A nanobody against a Pseudomonas CopG family transcriptional regulator

The target, a CopG family transcriptional regulator from Pseudomonas or possibly one domain of it, has this sequence: MAGNSQLEVTLQRAQERVGRVVGALTERDADHFESEAMGYLSALRDEQLLPDGHIDRLMIDLQRARQAWRKRA

The starting binder is a nanobody of 119 residues: QVQLVESGGGLVQAGGSLRLSCAASGSTSIYSVFGWYRQAPGKQRELVATITSFGYTNYADSVKGRFTISRDNAKNTVYLQMNSLKPEDTAVYYCRHELIPRDGVYSYWGQGTQVTVSS

The site is mostly helical. It spans target residues Q12 to G23, the loop residues A24 and L25, F33, and a stretch from R57 to R72. The nanobody meets it with its three binding loops, CDR1, CDR2 and CDR3, and with framework residue L47. Numbering runs sequentially along each chain and follows no antibody scheme. Every structure and every effect on binding described here comes from computation, with nothing measured by experiment.

1. Do T52Y and E98W together leave the target bound more firmly than the starting design does? No, far less firmly, by prediction. In the starting design, T52 in CDR2 just grazes target G19, R20 and G23, while E98 in CDR3 forms a salt bridge with target R72. The variant cannot be placed reliably on the target. Tyrosine may crowd the helix, and tryptophan has no charge to pair with R72, but their effects cannot be separated.

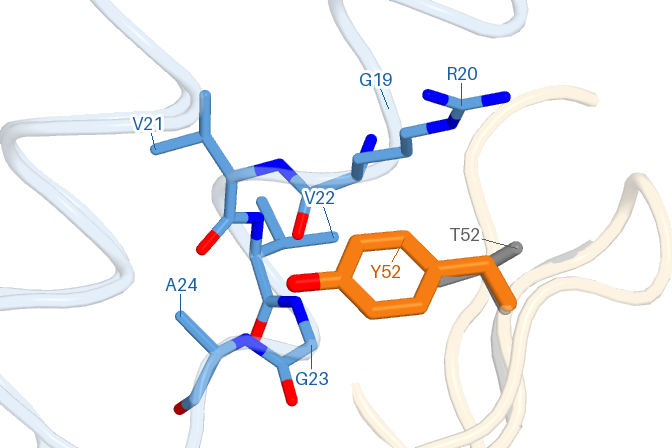
T52Y near target G19, R20 and G23, with the variant laid onto the earlier pose, the old side chain gray, the new one orange and target residues blue. Dashes in these pictures mark polar contacts in a single prediction; the description keeps to bonds found in a majority of the models.

2. Would the I100L variant bind more weakly than the starting design, or more strongly? Much more strongly, the prediction says. In CDR3, isoleucine rests against target V22, R64 and A68, whereas leucine rests against V22, A65 and A68. Branching farther from the backbone probably suits this shallow, nonpolar patch. The backbone hydrogen bond from binder R102 to target R64 gives way to one from G104, and binder T50 gains contact with target L25. I100L is carried forward.

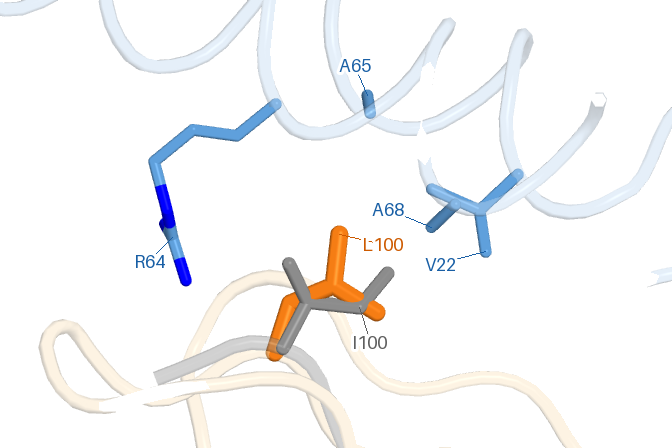
I100L among target V22, R64, A65 and A68.

3. If we introduce Y31R, should we expect the best design so far to improve? No, expect a steep decline. Y31 in CDR1 lies across target Q15, V18 and G19 and hydrogen-bonds to D61. Arginine could in principle pair with that aspartate, yet no dependable binding arrangement emerges. The likely lesson is that a flexible, charged chain cannot stand in for a flat ring covering the helix.

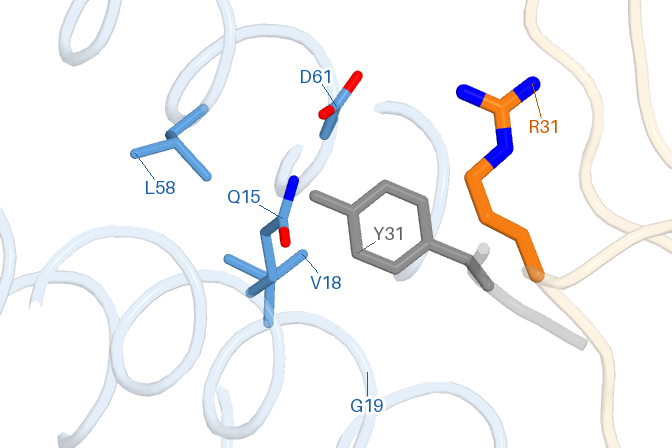
Y31R, laid onto the earlier pose, beside target Q15, V18, G19 and D61.

4. Is the L100R variant a poorer binder than the best design so far? Yes, it is predicted to be far poorer. Leucine sits on target V22, A65 and A68, and with arginine the position of the whole nanobody becomes uncertain. Those small nonpolar side chains offer nothing to offset a charge, and target R64 is close by, so this spot appears to need hydrocarbon.

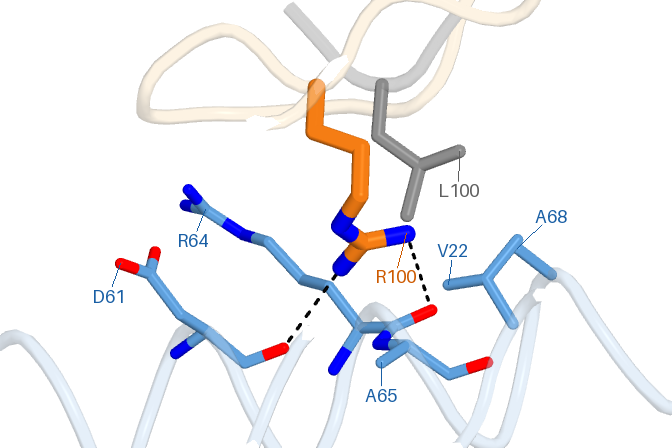
L100R with target V22, D61, R64, A65 and A68.

5. Is G104E bad news for binding? Yes, predicted binding suffers badly. G104 in CDR3 hydrogen-bonds to target R64 through its backbone. A glutamate might seem a natural partner for arginine, but E104 makes no lasting contact with the target, and a new contact between binder V33 and target G23 does not compensate. Glycine may allow a backbone shape that other residues adopt less easily.

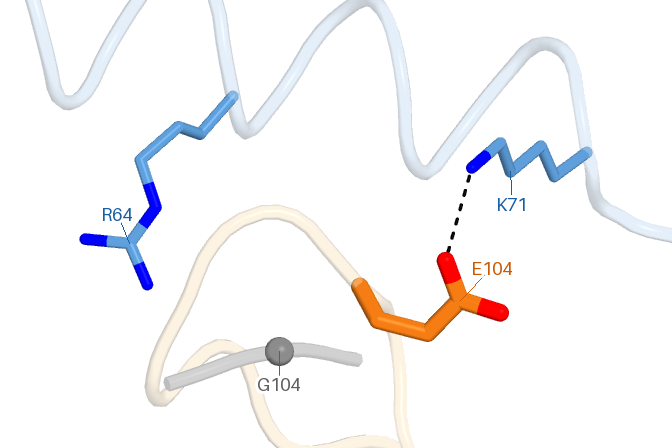
G104E near target R64 and K71.

6. Suppose P101L were present: would the nanobody become a poorer binder? Yes, a much poorer one in the model. The backbone of P101 in CDR3 hydrogen-bonds to target R64, while leucine here has no consistent partner. Binder L100 trades target A68 for R64, and T50 stops resting on G23 and L25, although V33 now touches G23. Proline's rigid ring probably sets the loop's shape, which would explain such widespread changes.

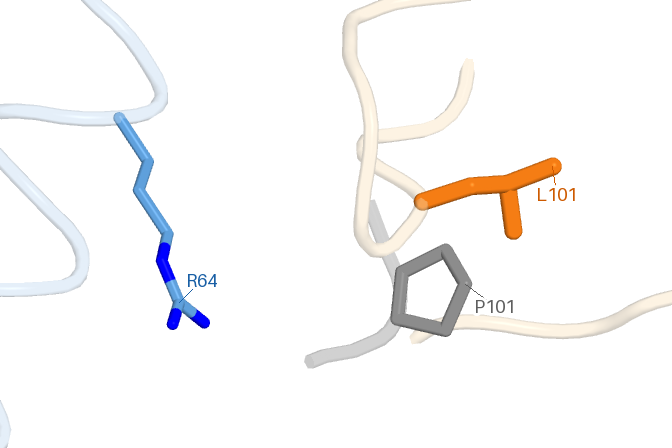
P101L beside target R64.

7. Does I30N leave the target held more firmly than the best design so far does? No, the predicted hold is far looser. I30 in CDR1 only brushes target Q15, yet the asparagine variant yields no trustworthy complex. So slight a contact does not explain the loss. Isoleucine may support the loop that presents binder Y31, but that is conjecture.

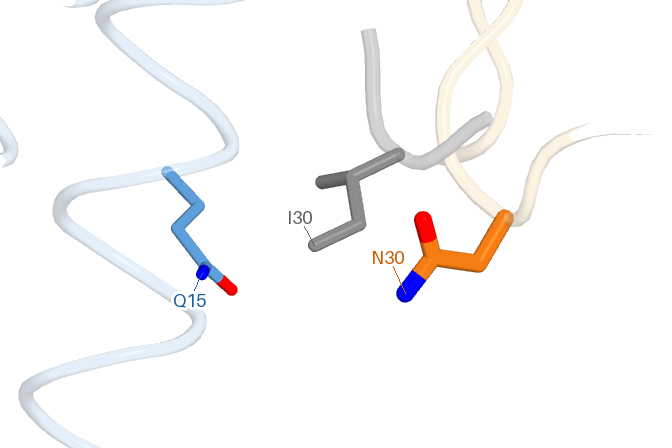
I30N, laid onto the earlier pose, near target Q15.

8. Would a variant with F54H and E98M bind more weakly or more strongly? Far more weakly, according to the prediction. F54 in CDR2 leans on target Q15 and E16, and binder E98 pairs with target R72. With both replaced, the binding arrangement is left in doubt. Histidine is smaller and more polar than phenylalanine, and methionine cannot form a salt bridge, so either could be responsible.

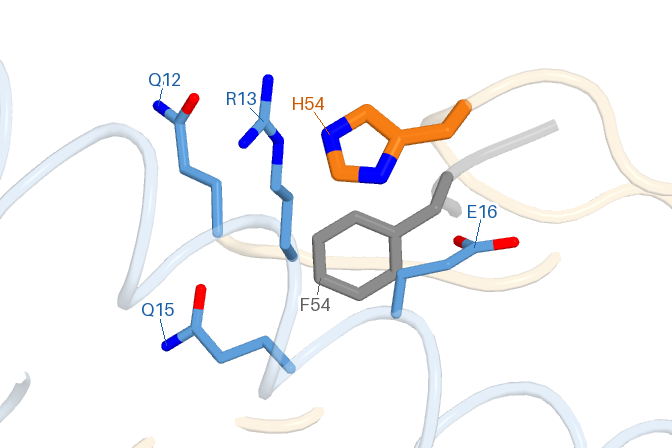
F54H with target Q12, R13, Q15 and E16.

9. Should we expect improvement if we introduce N58D and R96K? No, expect a large decline. N58 in CDR2 hydrogen-bonds to the backbone of target G23 and touches L25. Aspartate keeps the L25 contact, loses the bond and brings a negative charge near target D29. In CDR3, R96 lies against target R72 despite their like charges, whereas lysine, still positive, scarcely reaches it. Both changes plausibly cost something, in unknown shares.

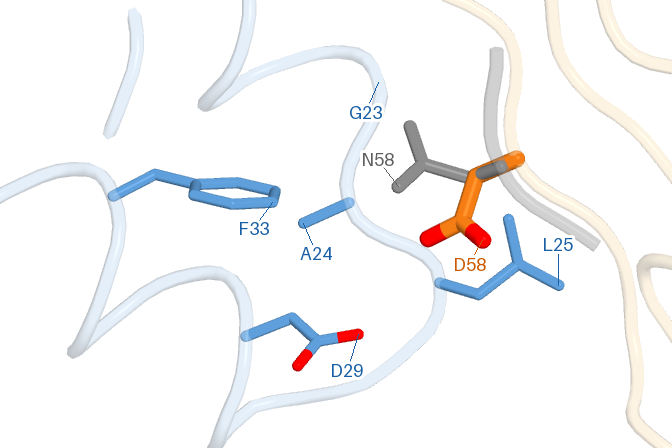
N58D near target G23, A24, L25, D29 and F33.

10. Is the E98Y variant a poorer binder than the best design so far? Yes, far poorer by prediction. Tyrosine cannot form the salt bridge that glutamate makes with target R72, and the nanobody no longer has a convincing place on the target. Because this replacement comes alone, it shows that position 98 is sensitive in its own right. We can infer that the charge pair helps anchor CDR3.

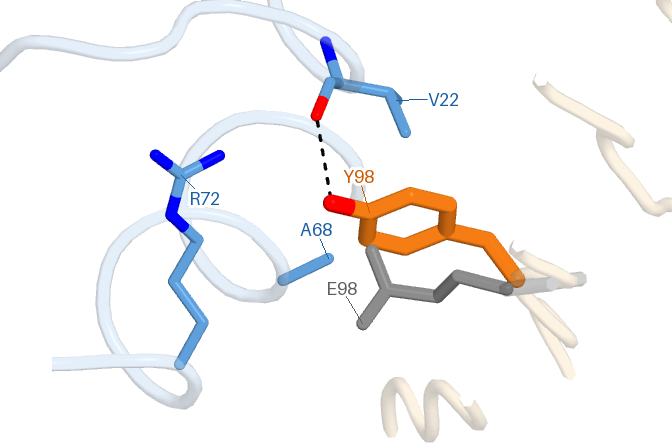
E98Y with target V22, A68 and R72.

11. Is Y56W bad news for binding? Yes, computed binding plainly suffers. Tyrosine in this CDR2 position lies against target R20 and F33, and tryptophan lies against the same residues, so the contacts do not explain the decline. The larger ring finds no new partner and may simply fit less comfortably.

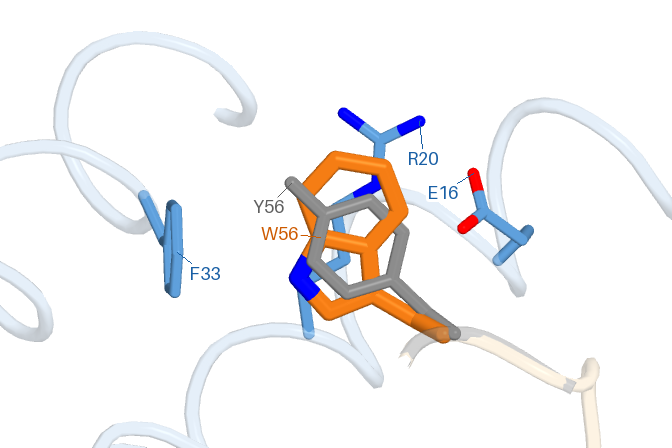
Y56W beside target E16, R20 and F33.

12. Suppose E98D and D103S were present: would the binder become poorer? Yes, much poorer, the model predicts. Binder E98 reaches target R72, while D103, also in CDR3, has no persistent contact with the target. The variant cannot be positioned with any assurance. Aspartate keeps the charge but is one carbon shorter, so reach may matter at 98, although losing D103 could also unsettle the loop.

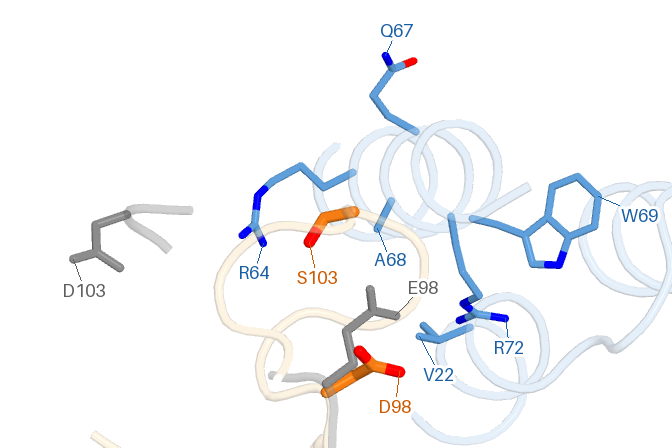
E98D and D103S, laid onto the earlier pose, near target R64, A68 and R72.

13. Does P101Y leave the target bound more firmly than the best design so far does? No, far less firmly in the prediction. Tyrosine makes no lasting target contact, and the backbone hydrogen bonds from binder positions 101 and 104 to target R64 disappear. Binder R102 forms one instead, while L100 slips off target A68. As with leucine at 101, removing proline seems to rearrange CDR3.

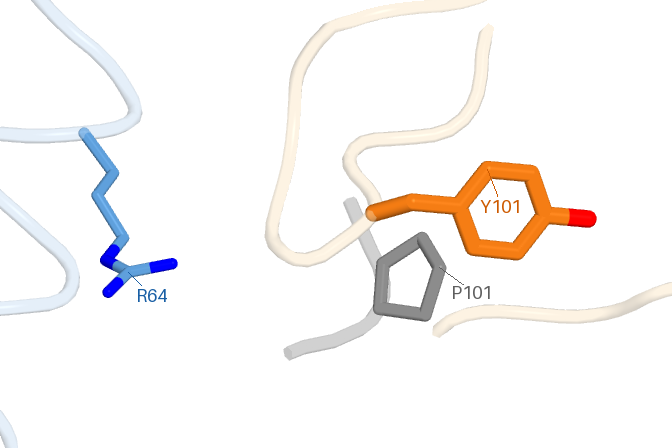
P101Y beside target R64.

14. Would a variant carrying T50I and Y59M bind more weakly or more strongly? Much more weakly, as modelled. T50 in CDR2 hydrogen-bonds to the backbone of target G23 and touches both G23 and L25. Isoleucine, lacking a hydroxyl, keeps only the contact with G23, and binder N58 loses its bond to that backbone too. Position 59 merely skims L25 with either side chain. The lost hydrogen bonds are a plausible cause, but neither replacement is tested alone.

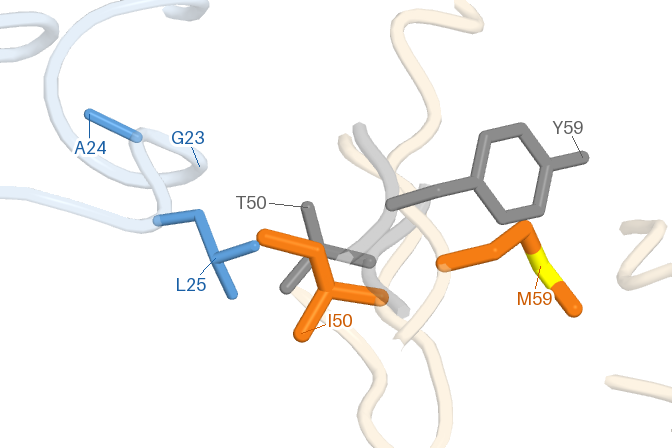
T50I and Y59M near target G23, A24 and L25.

15. If we introduce R96Y, should we expect the binder to improve? Yes, a clear improvement is expected. Arginine at 96 presses against target R72, placing like charges together. Tyrosine keeps the contact without the charge, and aromatic rings generally sit well against arginine. Relief of repulsion is the likely benefit, and lysine, tried earlier alongside N58D, offered no such neutral surface. R96Y joins I100L in the best design so far.

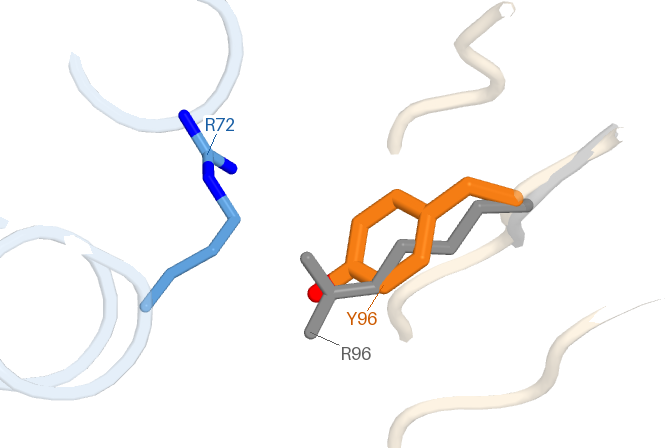
R96Y against target R72.

16. Is the variant with S29A and Y56N a poorer binder than the best design so far? No, it is predicted to be a better one. Position 29 in CDR1 has no regular target contact as serine or as alanine. At 56, tyrosine lies on target R20 and F33, whereas asparagine gives up F33, keeps R20, and both touches and hydrogen-bonds to E16. A compact polar group may suit these charged neighbors better than a large ring, consistent with tryptophan's decline, but the gain belongs to the pair. Both replacements are kept.

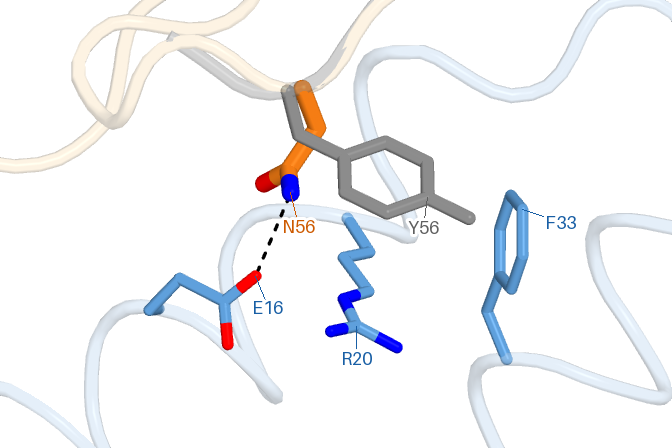
Y56N with target E16, R20 and F33.

The best design overall carries S29A, Y56N, R96Y and I100L. It is predicted to bind far better than the starting design, and its interface is modelled with confidence.

Its sequence is: QVQLVESGGGLVQAGGSLRLSCAASGSTAIYSVFGWYRQAPGKQRELVATITSFGNTNYADSVKGRFTISRDNAKNTVYLQMNSLKPEDTAVYYCYHELLPRDGVYSYWGQGTQVTVSS

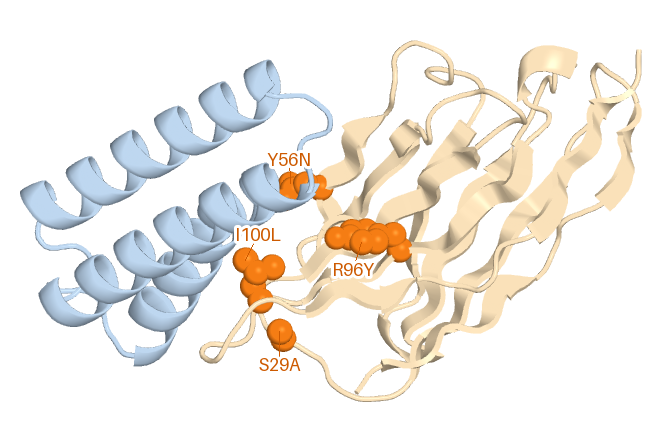
The whole final complex, with the target pale blue, the binder pale orange and the side chains that differ from the start as orange spheres.

What does this target want from a binder? In CDR3, the predictions favor leucine at 100 on the nonpolar patch of target V22, A65 and A68. At target R72 they favor glutamate at 98 for the salt bridge and neutral tyrosine at 96 alongside it. They also favor proline at 101 and glycine at 104, whose backbones bond to target R64.

Along the target helix from Q15 to G23, the favored design has tyrosine at 31, which also reaches target D61, and phenylalanine at 54. Its polar T50 and N58 bond to the backbone of target G23, and N56 bonds to target E16. The support for positions 50, 54 and 58, and for asparagine at 56, comes from paired replacements and is less certain.

The predictions argue against positive charge at binder positions 31, 96 and 100, tryptophan at 56, and giving up the glutamate at 98 or the proline and glycine in CDR3. They also counsel care with residues such as binder I30, which hardly meets the target and still seems to matter.